# Reading an antibody interface with a Filimonas DUF4907 domain-containing protein

Target, a DUF4907 domain-containing protein from Filimonas: MLLAVVSCKEQKKKESPDDLLPIELKLVQLGEGQWGYDIYVDHKMYIKQDRIPAVSGLHAFVSKEEAEKTGKLVVEKIKKGQVPALSKAEIQQLNITIK

Starting antibody Fv, numbered sequentially along each chain: VH: QVQLVESGGGVVQPGGSLRLSCAASGFDFDTFFMHWVRQVPGKGLEWVAIIWPTGRNKYYADSVQGRFTISRDNSKKTLFLRMNSLRAEDTAVYYCAKFDYGNSQRMYWGQGTLVTVSS VL: DIQMTQSPSTLSASVGDRVTITCRASQGVDVHLAWYQQKPGKAPKLLIYKADELESGVPSRFSGSGSGTEFTLTITSLQPEDFATYYCQQSLDLLTFGQGTKVEIK

Predicted complex (target, then binder):
């Protein structure tokens, strides 16, 4: 099947000026054992993520390291010109704790 | 408060061209993906195009690829859709839209502007 | 491309009825699903985001459920203002919409 062909073609066509923008990941402590992240594009807040994406419920990241792993994946998607949504499979591959 | 106001719709003959505009306010337009979505009267919604914050990356639905061009002017907080080689099936209300990818995962859109393609 | 299919396409109901609308995705979309209400001549209005989160200002008679490939919008005790067309929309990969479900007065 070629269902992913459109997405793949769109992602590989050309170097994007958006790939050259400064993208900044800041980790945010929301409380004891509760973490999230903010992503800035061109020094302006673009994504505020206080909870683990793609899973049901309001679960903050339990550690700075898990929030950072997740935020870095989103940053890489932005740099590649991909939609910055994360799937449940991607969260599982990062071994993110869900309490 | 997010506000999106579309304009530039009208009646045009097949093969013609039209440019739609969308004035944005109430959010930091420069840093957000923007979309066009359309709705044929009496039918469902169809996603049309997406543009990245700097305006360089763009993707289109197969139905409009090669005929429509999405663009933005960040200094004027304005999104555009240039429509060339218009066909009767392009007759629709066109909505400008913003989608939040973080905590909320919500779409915001305006009231739309009607494009009618008829001979 | 992720296709969204709604059922039924049209539903006749009376004020006070419980109404259920189903949306199926061609591929799993996890919880990346929203429900919209649209009345003639107006833009769609967000009701539910993230599959089951009620948008601010939306009456509690609206609820969403589901994940993965199958989702449900439920209206308990239908009101006169709820006669409208309803759309589901996924946001995992770009944005695609269901074809709509028109809820009509019986």
């Amino acid at each position: 099947m070629l269902l992913a062909v459109v997405s793949c073609k769109e992602q590989k066509k050309k170097e994007s000026p958006d790939d050259l923008l400064p993208i900044e990941l800041k980790l945010v402590q929301l409380g004891e054992g509760q973490w999230g992240y903010d992503i800035y594009v061109d020094h302006k807040m673009y994504i505020k993520q206080d909870r683990i994406p793609a899973v049901s419920g309001l679960h903050a990241f339990v550690s700075k390291e898990e929030a950072e792993k997740t935020g870095k994946l989103v940053v890489e998607k932005i740099k590649k010109g991909q939609v910055p949504a994360l799937s449940k499979a991607e969260i599982q591959q990062l071994n993110i704790t869900i309490k | 408060q997010v506000q999106l106001v579309e304009s530039g719709g009208g009646v045009v003959q097949p093969g013609g061209s039209l440019r739609l505009s969308c004035a944005a306010s109430g959010f930091d337009f420069d840093t957000f993906f923007m979309h066009w979505v359309r709705q044929v009267p009496g039918k469902g919604l169809e996603w049309v195009a997406i543009i990245w914050p700097t305006g360089r990356n763009k993707y289109y639905a197969d139905s409009v690829q090669g005929r429509f061009t999405i663009s933005r002017d960040n200094s004027k907080k304005t999104l555009f859709l240039r429509m060339n080689s218009l066909r009767a099936e392009d007759t629709a209300v066109y909505y400008c839209a913003k989608f939040d990818y973080g905590n909320s995962q919500r779409m915001y859109w305006g009231q739309g502007t009607l494009v009618t393609v008829s001979s | 491309d992720i296709q969204m299919t709604q059922s039924p396409s049209t539903l006749s109901a009376s004020v006070g009825d419980r109404v259920t609308i189903t949306c199926r995705a061609s591929q799993g979309v996890d919880v990346h699903l929203a429900w919209y209400q649209q009345k003639p001549g107006k833009a769609p209005k967000l009701l539910i985001y993230k599959a089951d989160e009620l948008e601010s200002g939306v009456p509690s008679r609206f609820s969403g459920s589901g994940s993965g490939t199958e989702f449900t919008l439920t209206i308990t005790s239908l009101q006169p203002e709820d006669f409208a067309t309803y759309y589901c929309q996924q946001s995992l990969d770009l944005l695609t919409f269901g074809q709509g479900t028109k809820v009509e007065i019986k």

Every structure and effect described here comes from a computer prediction, not a measurement.

## Heavy-chain W to N at position 52, light-chain Q to I at position 27

Heavy-chain W52 rests against target D18, G81 and Q82, while light-chain Q27 has no steady contact. What happens with asparagine and isoleucine in their places?

The pair is predicted to be tolerated, and the parent sequence stays. N52 only grazes G81, but heavy-chain F33, N57 and Y101 gain contacts, perhaps compensating.

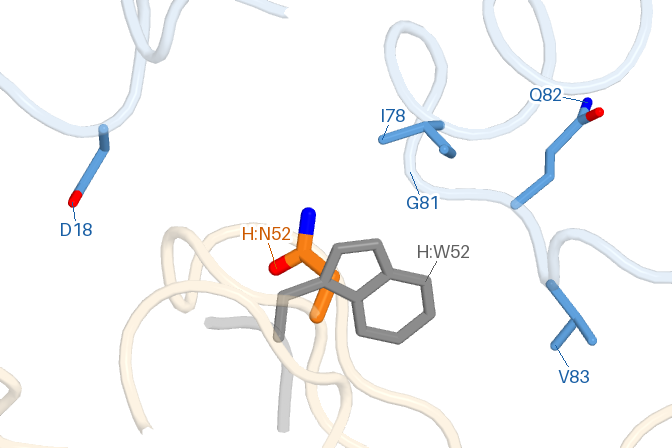
Heavy-chain W to N at position 52 near target G81 and Q82, with the old side chain gray, the new orange and target residues blue. These views use one predicted model apiece and draw its polar contacts as dashes; only those that persist from model to model count as bonds in the text.

## Heavy-chain G to E at position 102, light-chain D to Q at position 30

Heavy-chain G102 skims target I47, K48 and Q49. Light-chain D30 lies against target K88 and hydrogen-bonds to its backbone. How do two longer side chains fare?

The modelled interface deteriorates sharply, leaving no reliable pose. Glutamate may crowd the target strand, or the lost charge near K88 may matter.

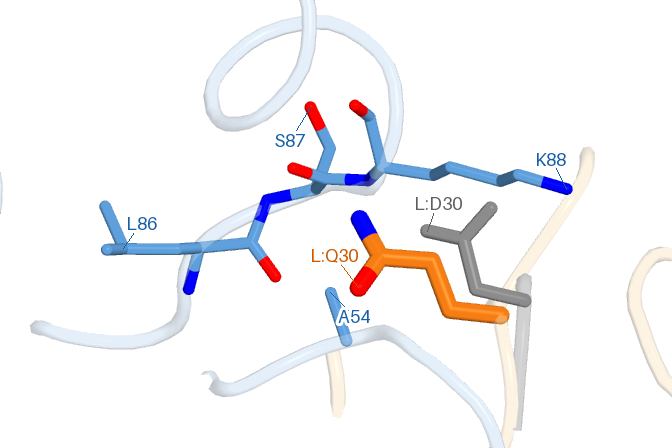
Light-chain D to Q at position 30, overlaid on the parent's pose near target K88.

## Heavy-chain Y to W at position 59 and Y to L at position 101

Y59 hydrogen-bonds to the backbone of target G81, and Y101 covers target V83 and P84. What does exchanging both tyrosines do?

It is predicted to be severely damaging, with no dependable placement of the antibody. Both hydroxyls and one flat packing surface disappear, so the cause is ambiguous.

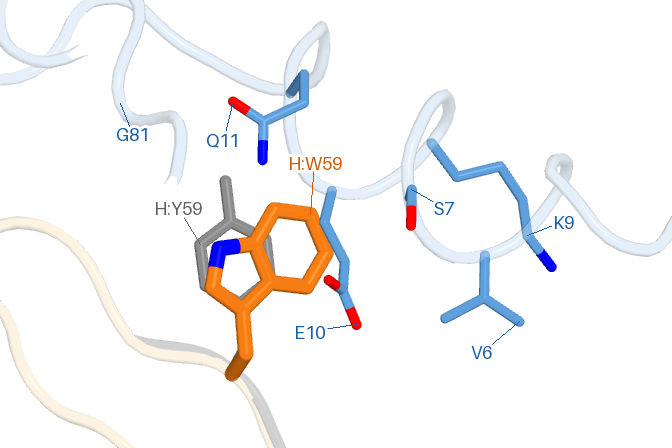
Heavy-chain Y to W at position 59, overlaid on the parent's pose with target G81.

## Heavy-chain G to H at position 55 and Y to L at position 101

G55 has no lasting target contact, while Y101 sits on target V83 and P84. How does leucine fare with histidine as its partner mutation?

Again the modelled interface deteriorates drastically and the pose is uncertain. The shared leucine suggests that target P84 favors a ring, though neither round isolates it.

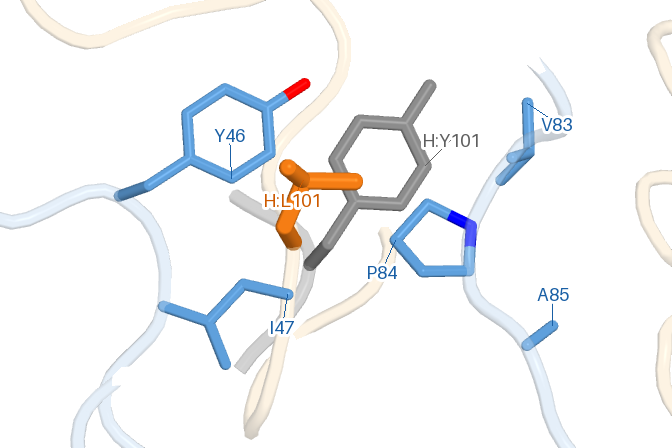
Heavy-chain Y to L at position 101 beside target V83 and P84.

## Heavy-chain D to S at positions 28 and 30

D28 brushes target K44, and D30 forms a salt bridge with it. What are these charges worth?

Apparently little: the pair is predicted to be neutral and is not kept. Both serines hardly reach K44. Exposed salt bridges often contribute little because water competes for the charges.

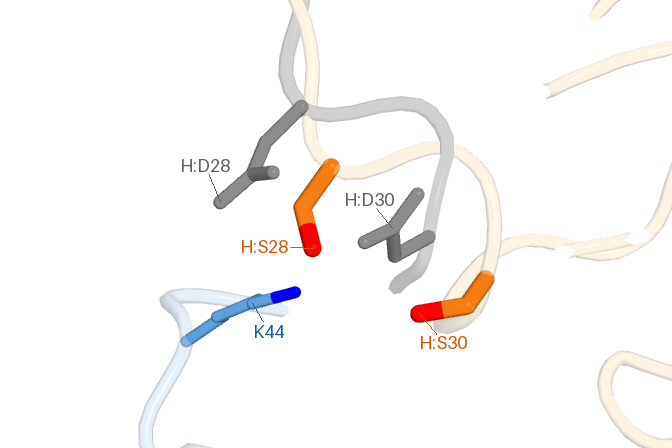
Heavy-chain D to S at positions 28 and 30 near target K44.

## Light-chain V to D at position 31 and L to G at position 92

V31 contacts target A54, and L92 contacts target S87. What follows from trading them for aspartate and glycine?

The modelled interface deteriorates. D31 meets target K88 instead, G92 has no steady partner, and the pose shifts, costing several heavy-chain contacts. The two nonpolar side chains may have helped seat the antibody.

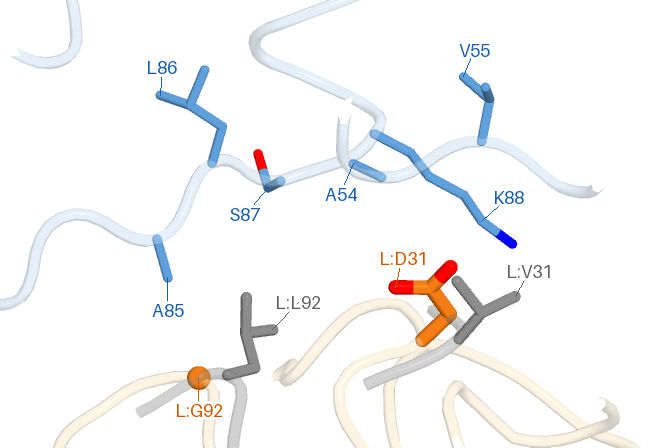
Light-chain V to D at position 31 and L to G at position 92 near target A54, S87 and K88.

## Light-chain D to E at position 30

D30 hydrogen-bonds to the backbone of target K88. Does one extra methylene matter?

Here the mutation is predicted to be damaging. E30 lies against target S87 and K88 but loses the hydrogen bond. Since the charge is unchanged, geometry is the likely reason.

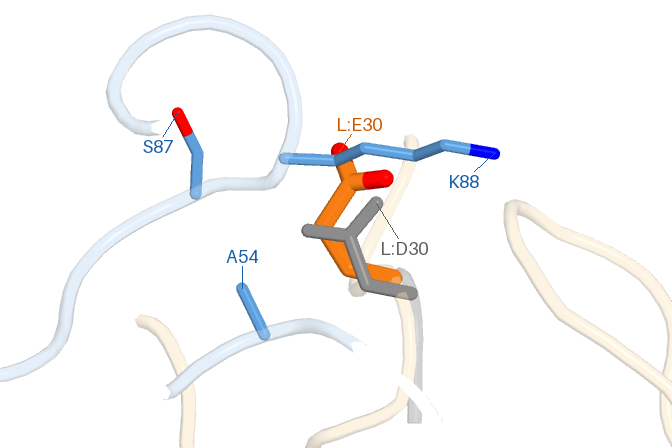
Light-chain D to E at position 30 beside target S87 and K88.

## Heavy-chain W to Y at position 52, light-chain D to Y at position 30

Heavy-chain W52 meets target D18, G81 and Q82, and light-chain D30 engages target K88. How does tyrosine suit these sites?

The modelled interface deteriorates greatly, and no trustworthy pose emerges. Replacing the small acid beside K88 is a plausible cause, but the new hydroxyl at heavy-chain position 52 could also contribute.

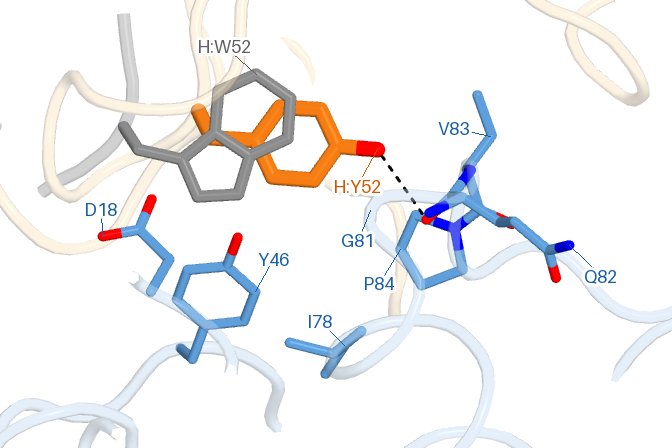
Heavy-chain W to Y at position 52 near target G81, Q82 and V83.

## Heavy-chain W to F at position 52

W52 spreads its double ring across target D18, G81 and Q82. What does a single, plain ring do?

Phenylalanine is predicted to be advantageous and enters the parent sequence. F52 contacts G81, Q82 and now V83, suggesting a closer fit to this loop. Heavy-chain N57 and Y101 also gain target D18 and A85 respectively, and light-chain D52 hydrogen-bonds to target S56.

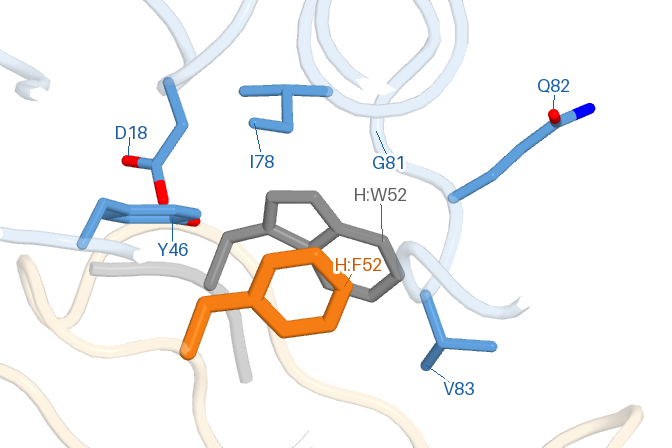
Heavy-chain W to F at position 52 beside target G81, Q82 and V83.

## Light-chain E to L at position 53 and S to T at position 91

E53 hydrogen-bonds to the backbone of target G57 and touches L58, while S91 grazes target A85. How do greasier replacements fare?

The modelled interface deteriorates. L53 keeps L58 but cannot make the hydrogen bond, a possible cause. T91 still only grazes A85, which heavy-chain Y101 no longer contacts.

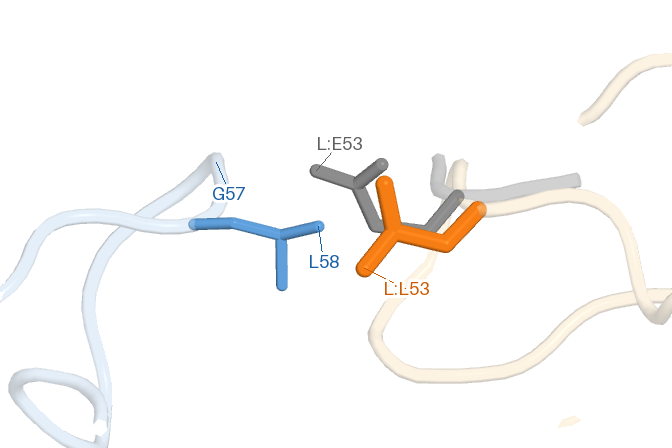
Light-chain E to L at position 53 near target G57 and L58.

## Heavy-chain N to S at position 103

N103 hydrogen-bonds to target K48 and D50 and lies along Q49 and D50. Can serine do the same job?

The mutation is predicted to be damaging, although S103 hydrogen-bonds to every target residue from K48 to R51. Asparagine's packing is gone, as are the contacts of heavy-chain Y101 with A85 and light-chain D52 with S56. Fit seems to matter beyond hydrogen bonding alone.

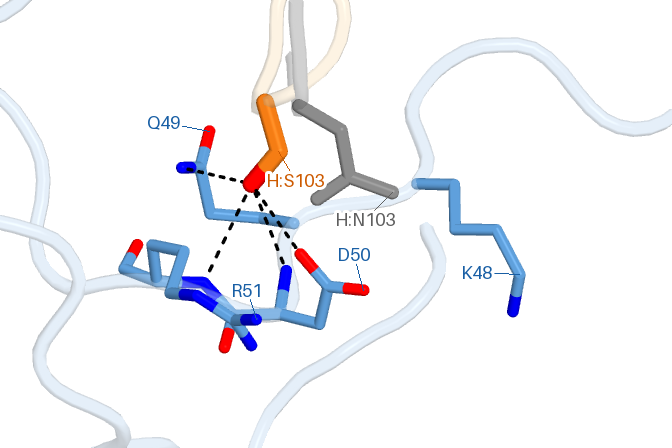
Heavy-chain N to S at position 103 along target K48 to R51.

## Heavy-chain Q to Y at position 105, light-chain H to Y at position 32

Heavy-chain Q105 scarcely reaches target Q49 and P53. Light-chain H32 hydrogen-bonds to the backbone of target L86. What do two tyrosines bring?

The modelled interface improves, and both join the parent sequence. Y105 takes over target A85 from heavy-chain Y101. Y32 rests on target A54 and hydrogen-bonds to the backbones of both A54 and L86. Bridging these loops may outweigh a few hydrogen bonds lost elsewhere, though the credit cannot be divided.

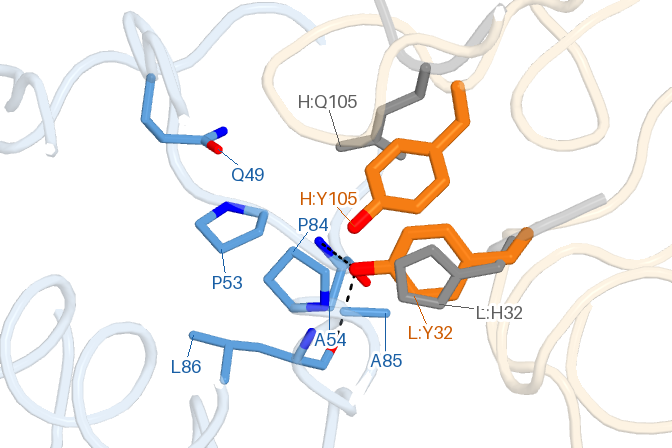
Light-chain H to Y at position 32 and heavy-chain Q to Y at position 105 among target A54, A85 and L86.

## Heavy-chain D to F at position 30, light-chain D to E at position 30

The heavy-chain aspartate pairs with target K44, and the light-chain one bonds to the backbone of target K88. What happens when both change?

The combination is predicted to be tolerated but is not adopted. F30 lies against target K44 and M45. This time E30 keeps the K88 hydrogen bond, which may explain the contrast with its earlier round, unless F30 is compensating.

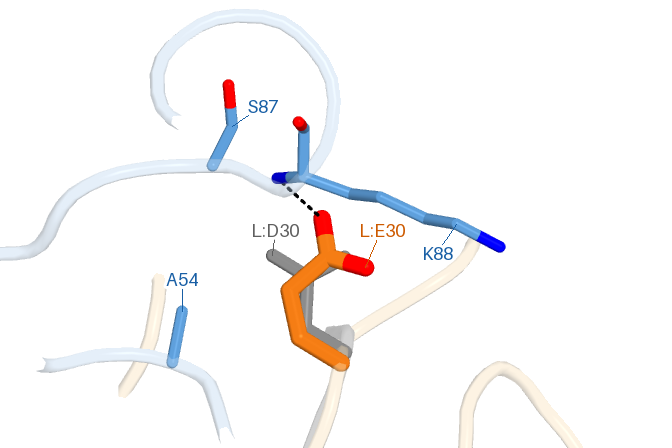
Light-chain D to E at position 30 near target S87 and K88.

## Heavy-chain T to S at position 31, light-chain V to I at position 31

Heavy-chain T31 touches target M45, and light-chain V31 touches target A54. What comes of shrinking one and enlarging the other?

Together they are predicted to be advantageous, giving a new parent sequence. S31 adds a hydrogen bond to the M45 backbone, while I31 extends across target A54, V55 and S56. Either the polar link or the broader packing could account for the gain.

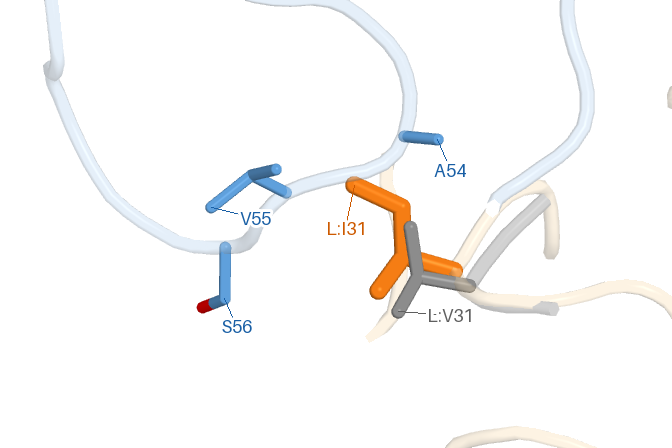
Light-chain V to I at position 31 against target A54, V55 and S56.

## Heavy-chain P to A at position 53 and Y to D at position 101

P53 rests on target Y46, and Y101 on target V83 and P84. How do alanine and aspartate compare?

The modelled interface deteriorates severely, with no credible pose. A charge probably suits the nonpolar V83 and P84 poorly, and losing proline may also loosen the antibody loop.

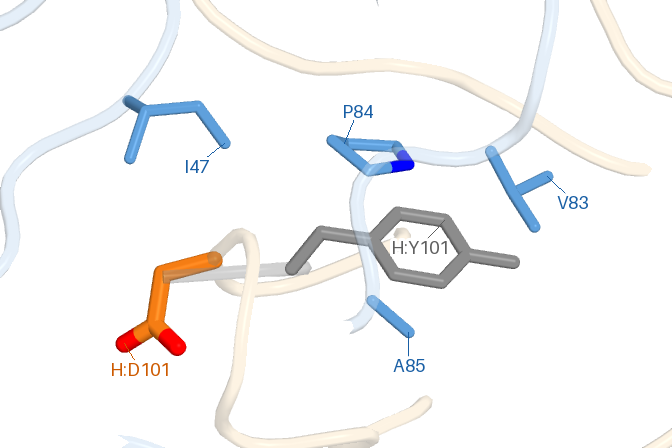
Heavy-chain Y to D at position 101, overlaid on the parent's pose near target V83 and P84.

## Heavy-chain N to R at position 57, light-chain L to E at position 92

Heavy-chain N57 grazes target G81, while light-chain L92 lightly touches target V83 and A85 to S87. What do added charges do here?

They are predicted to be damaging. R57 gains a salt bridge with target D19 and packs against G81, but E92 sits near nonpolar V83 and A85, and heavy-chain N103 trades a hydrogen bond with target D50 for one with Q49. These changes may outweigh the bridge.

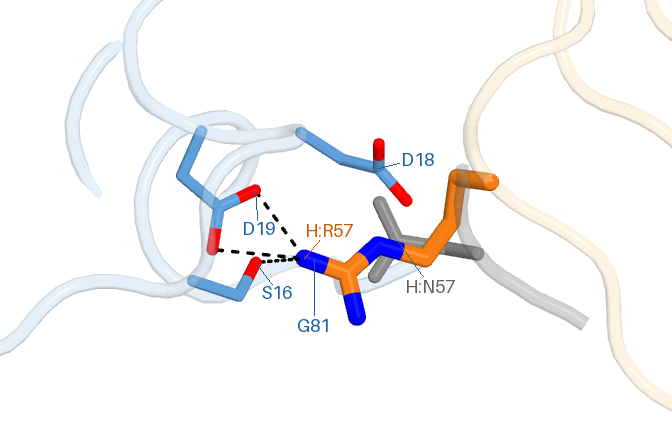
Heavy-chain N to R at position 57 near target D19 and G81.

## Light-chain L to K at position 94

L94 makes only glancing contact with target V83. How much can a lysine here change?

The modelled interface deteriorates dramatically. K94 has no steady target contact, and light-chain D52 loses its hydrogen bond to target S56. The contacts do not explain so large an effect, though leucine might support the neighboring loops.

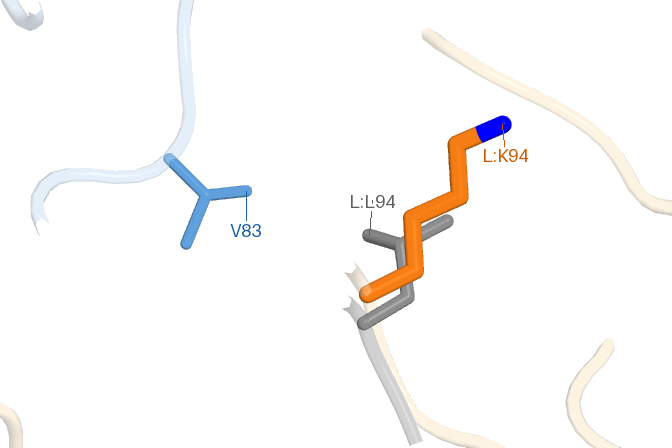
Light-chain L to K at position 94 near target V83.

## Heavy-chain T to S at position 54, light-chain K to P at position 50

Heavy-chain T54 contacts target L21, and light-chain K50 sits near the similarly charged target R51. How do serine and proline fare?

The pair is predicted to be highly damaging. S54 gives up L21 for a hydrogen bond to target D18, P50 hardly touches R51, and heavy-chain G102 loses its backbone hydrogen bond to target Q49. Other contacts form, so the cause is unclear; proline may distort its loop.

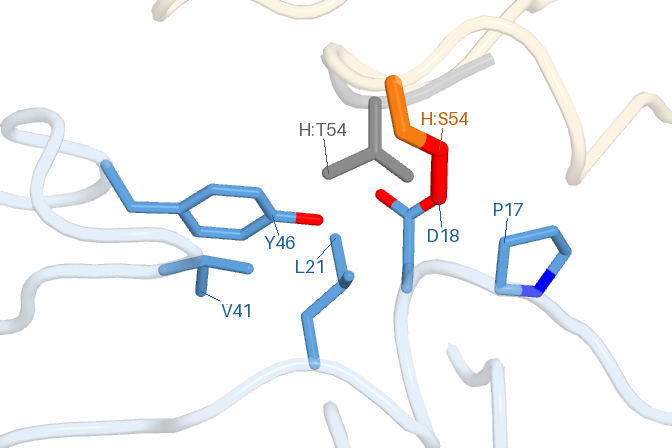
Heavy-chain T to S at position 54 near target D18 and L21.

## What this target wants

The best design carries heavy-chain S31, F52 and Y105 with light-chain I31 and Y32. Its modelled interface is confident and far better than the starting one.

Final sequence: VH: QVQLVESGGGVVQPGGSLRLSCAASGFDFDSFFMHWVRQVPGKGLEWVAIIFPTGRNKYYADSVQGRFTISRDNSKKTLFLRMNSLRAEDTAVYYCAKFDYGNSYRMYWGQGTLVTVSS VL: DIQMTQSPSTLSASVGDRVTITCRASQGVDIYLAWYQQKPGKAPKLLIYKADELESGVPSRFSGSGSGTEFTLTITSLQPEDFATYYCQQSLDLLTFGQGTKVEIK

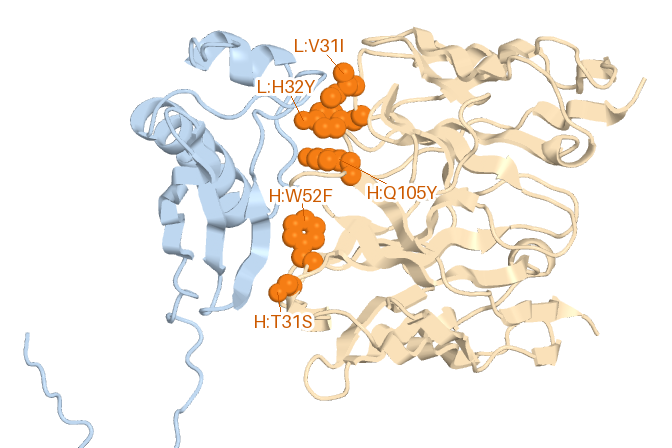
The final complex, with the target pale blue, the binder pale orange and side chains differing from the start as orange spheres.

The predictions favor aromatic rings along target G81 to A85: phenylalanine at heavy-chain position 52 and tyrosines at 101 and 105. They favor light-chain I31 for covering target A54 to S56, and Y32 for linking the A54 and L86 backbones, although each arrives with a partner mutation.

Compact residues suit the polar contacts: heavy-chain S31 at the M45 backbone, heavy-chain G102 and N103 along target K48 to D50, and light-chain D30 at K88. The salt bridge with target K44 appears dispensable.

The predictions disfavor shortening heavy-chain N103 to serine and putting lysine at light-chain position 94. Paired mutations also caution against removing the ring of heavy-chain Y101, placing acids at light-chain positions 31 and 92, or introducing proline at light-chain position 50.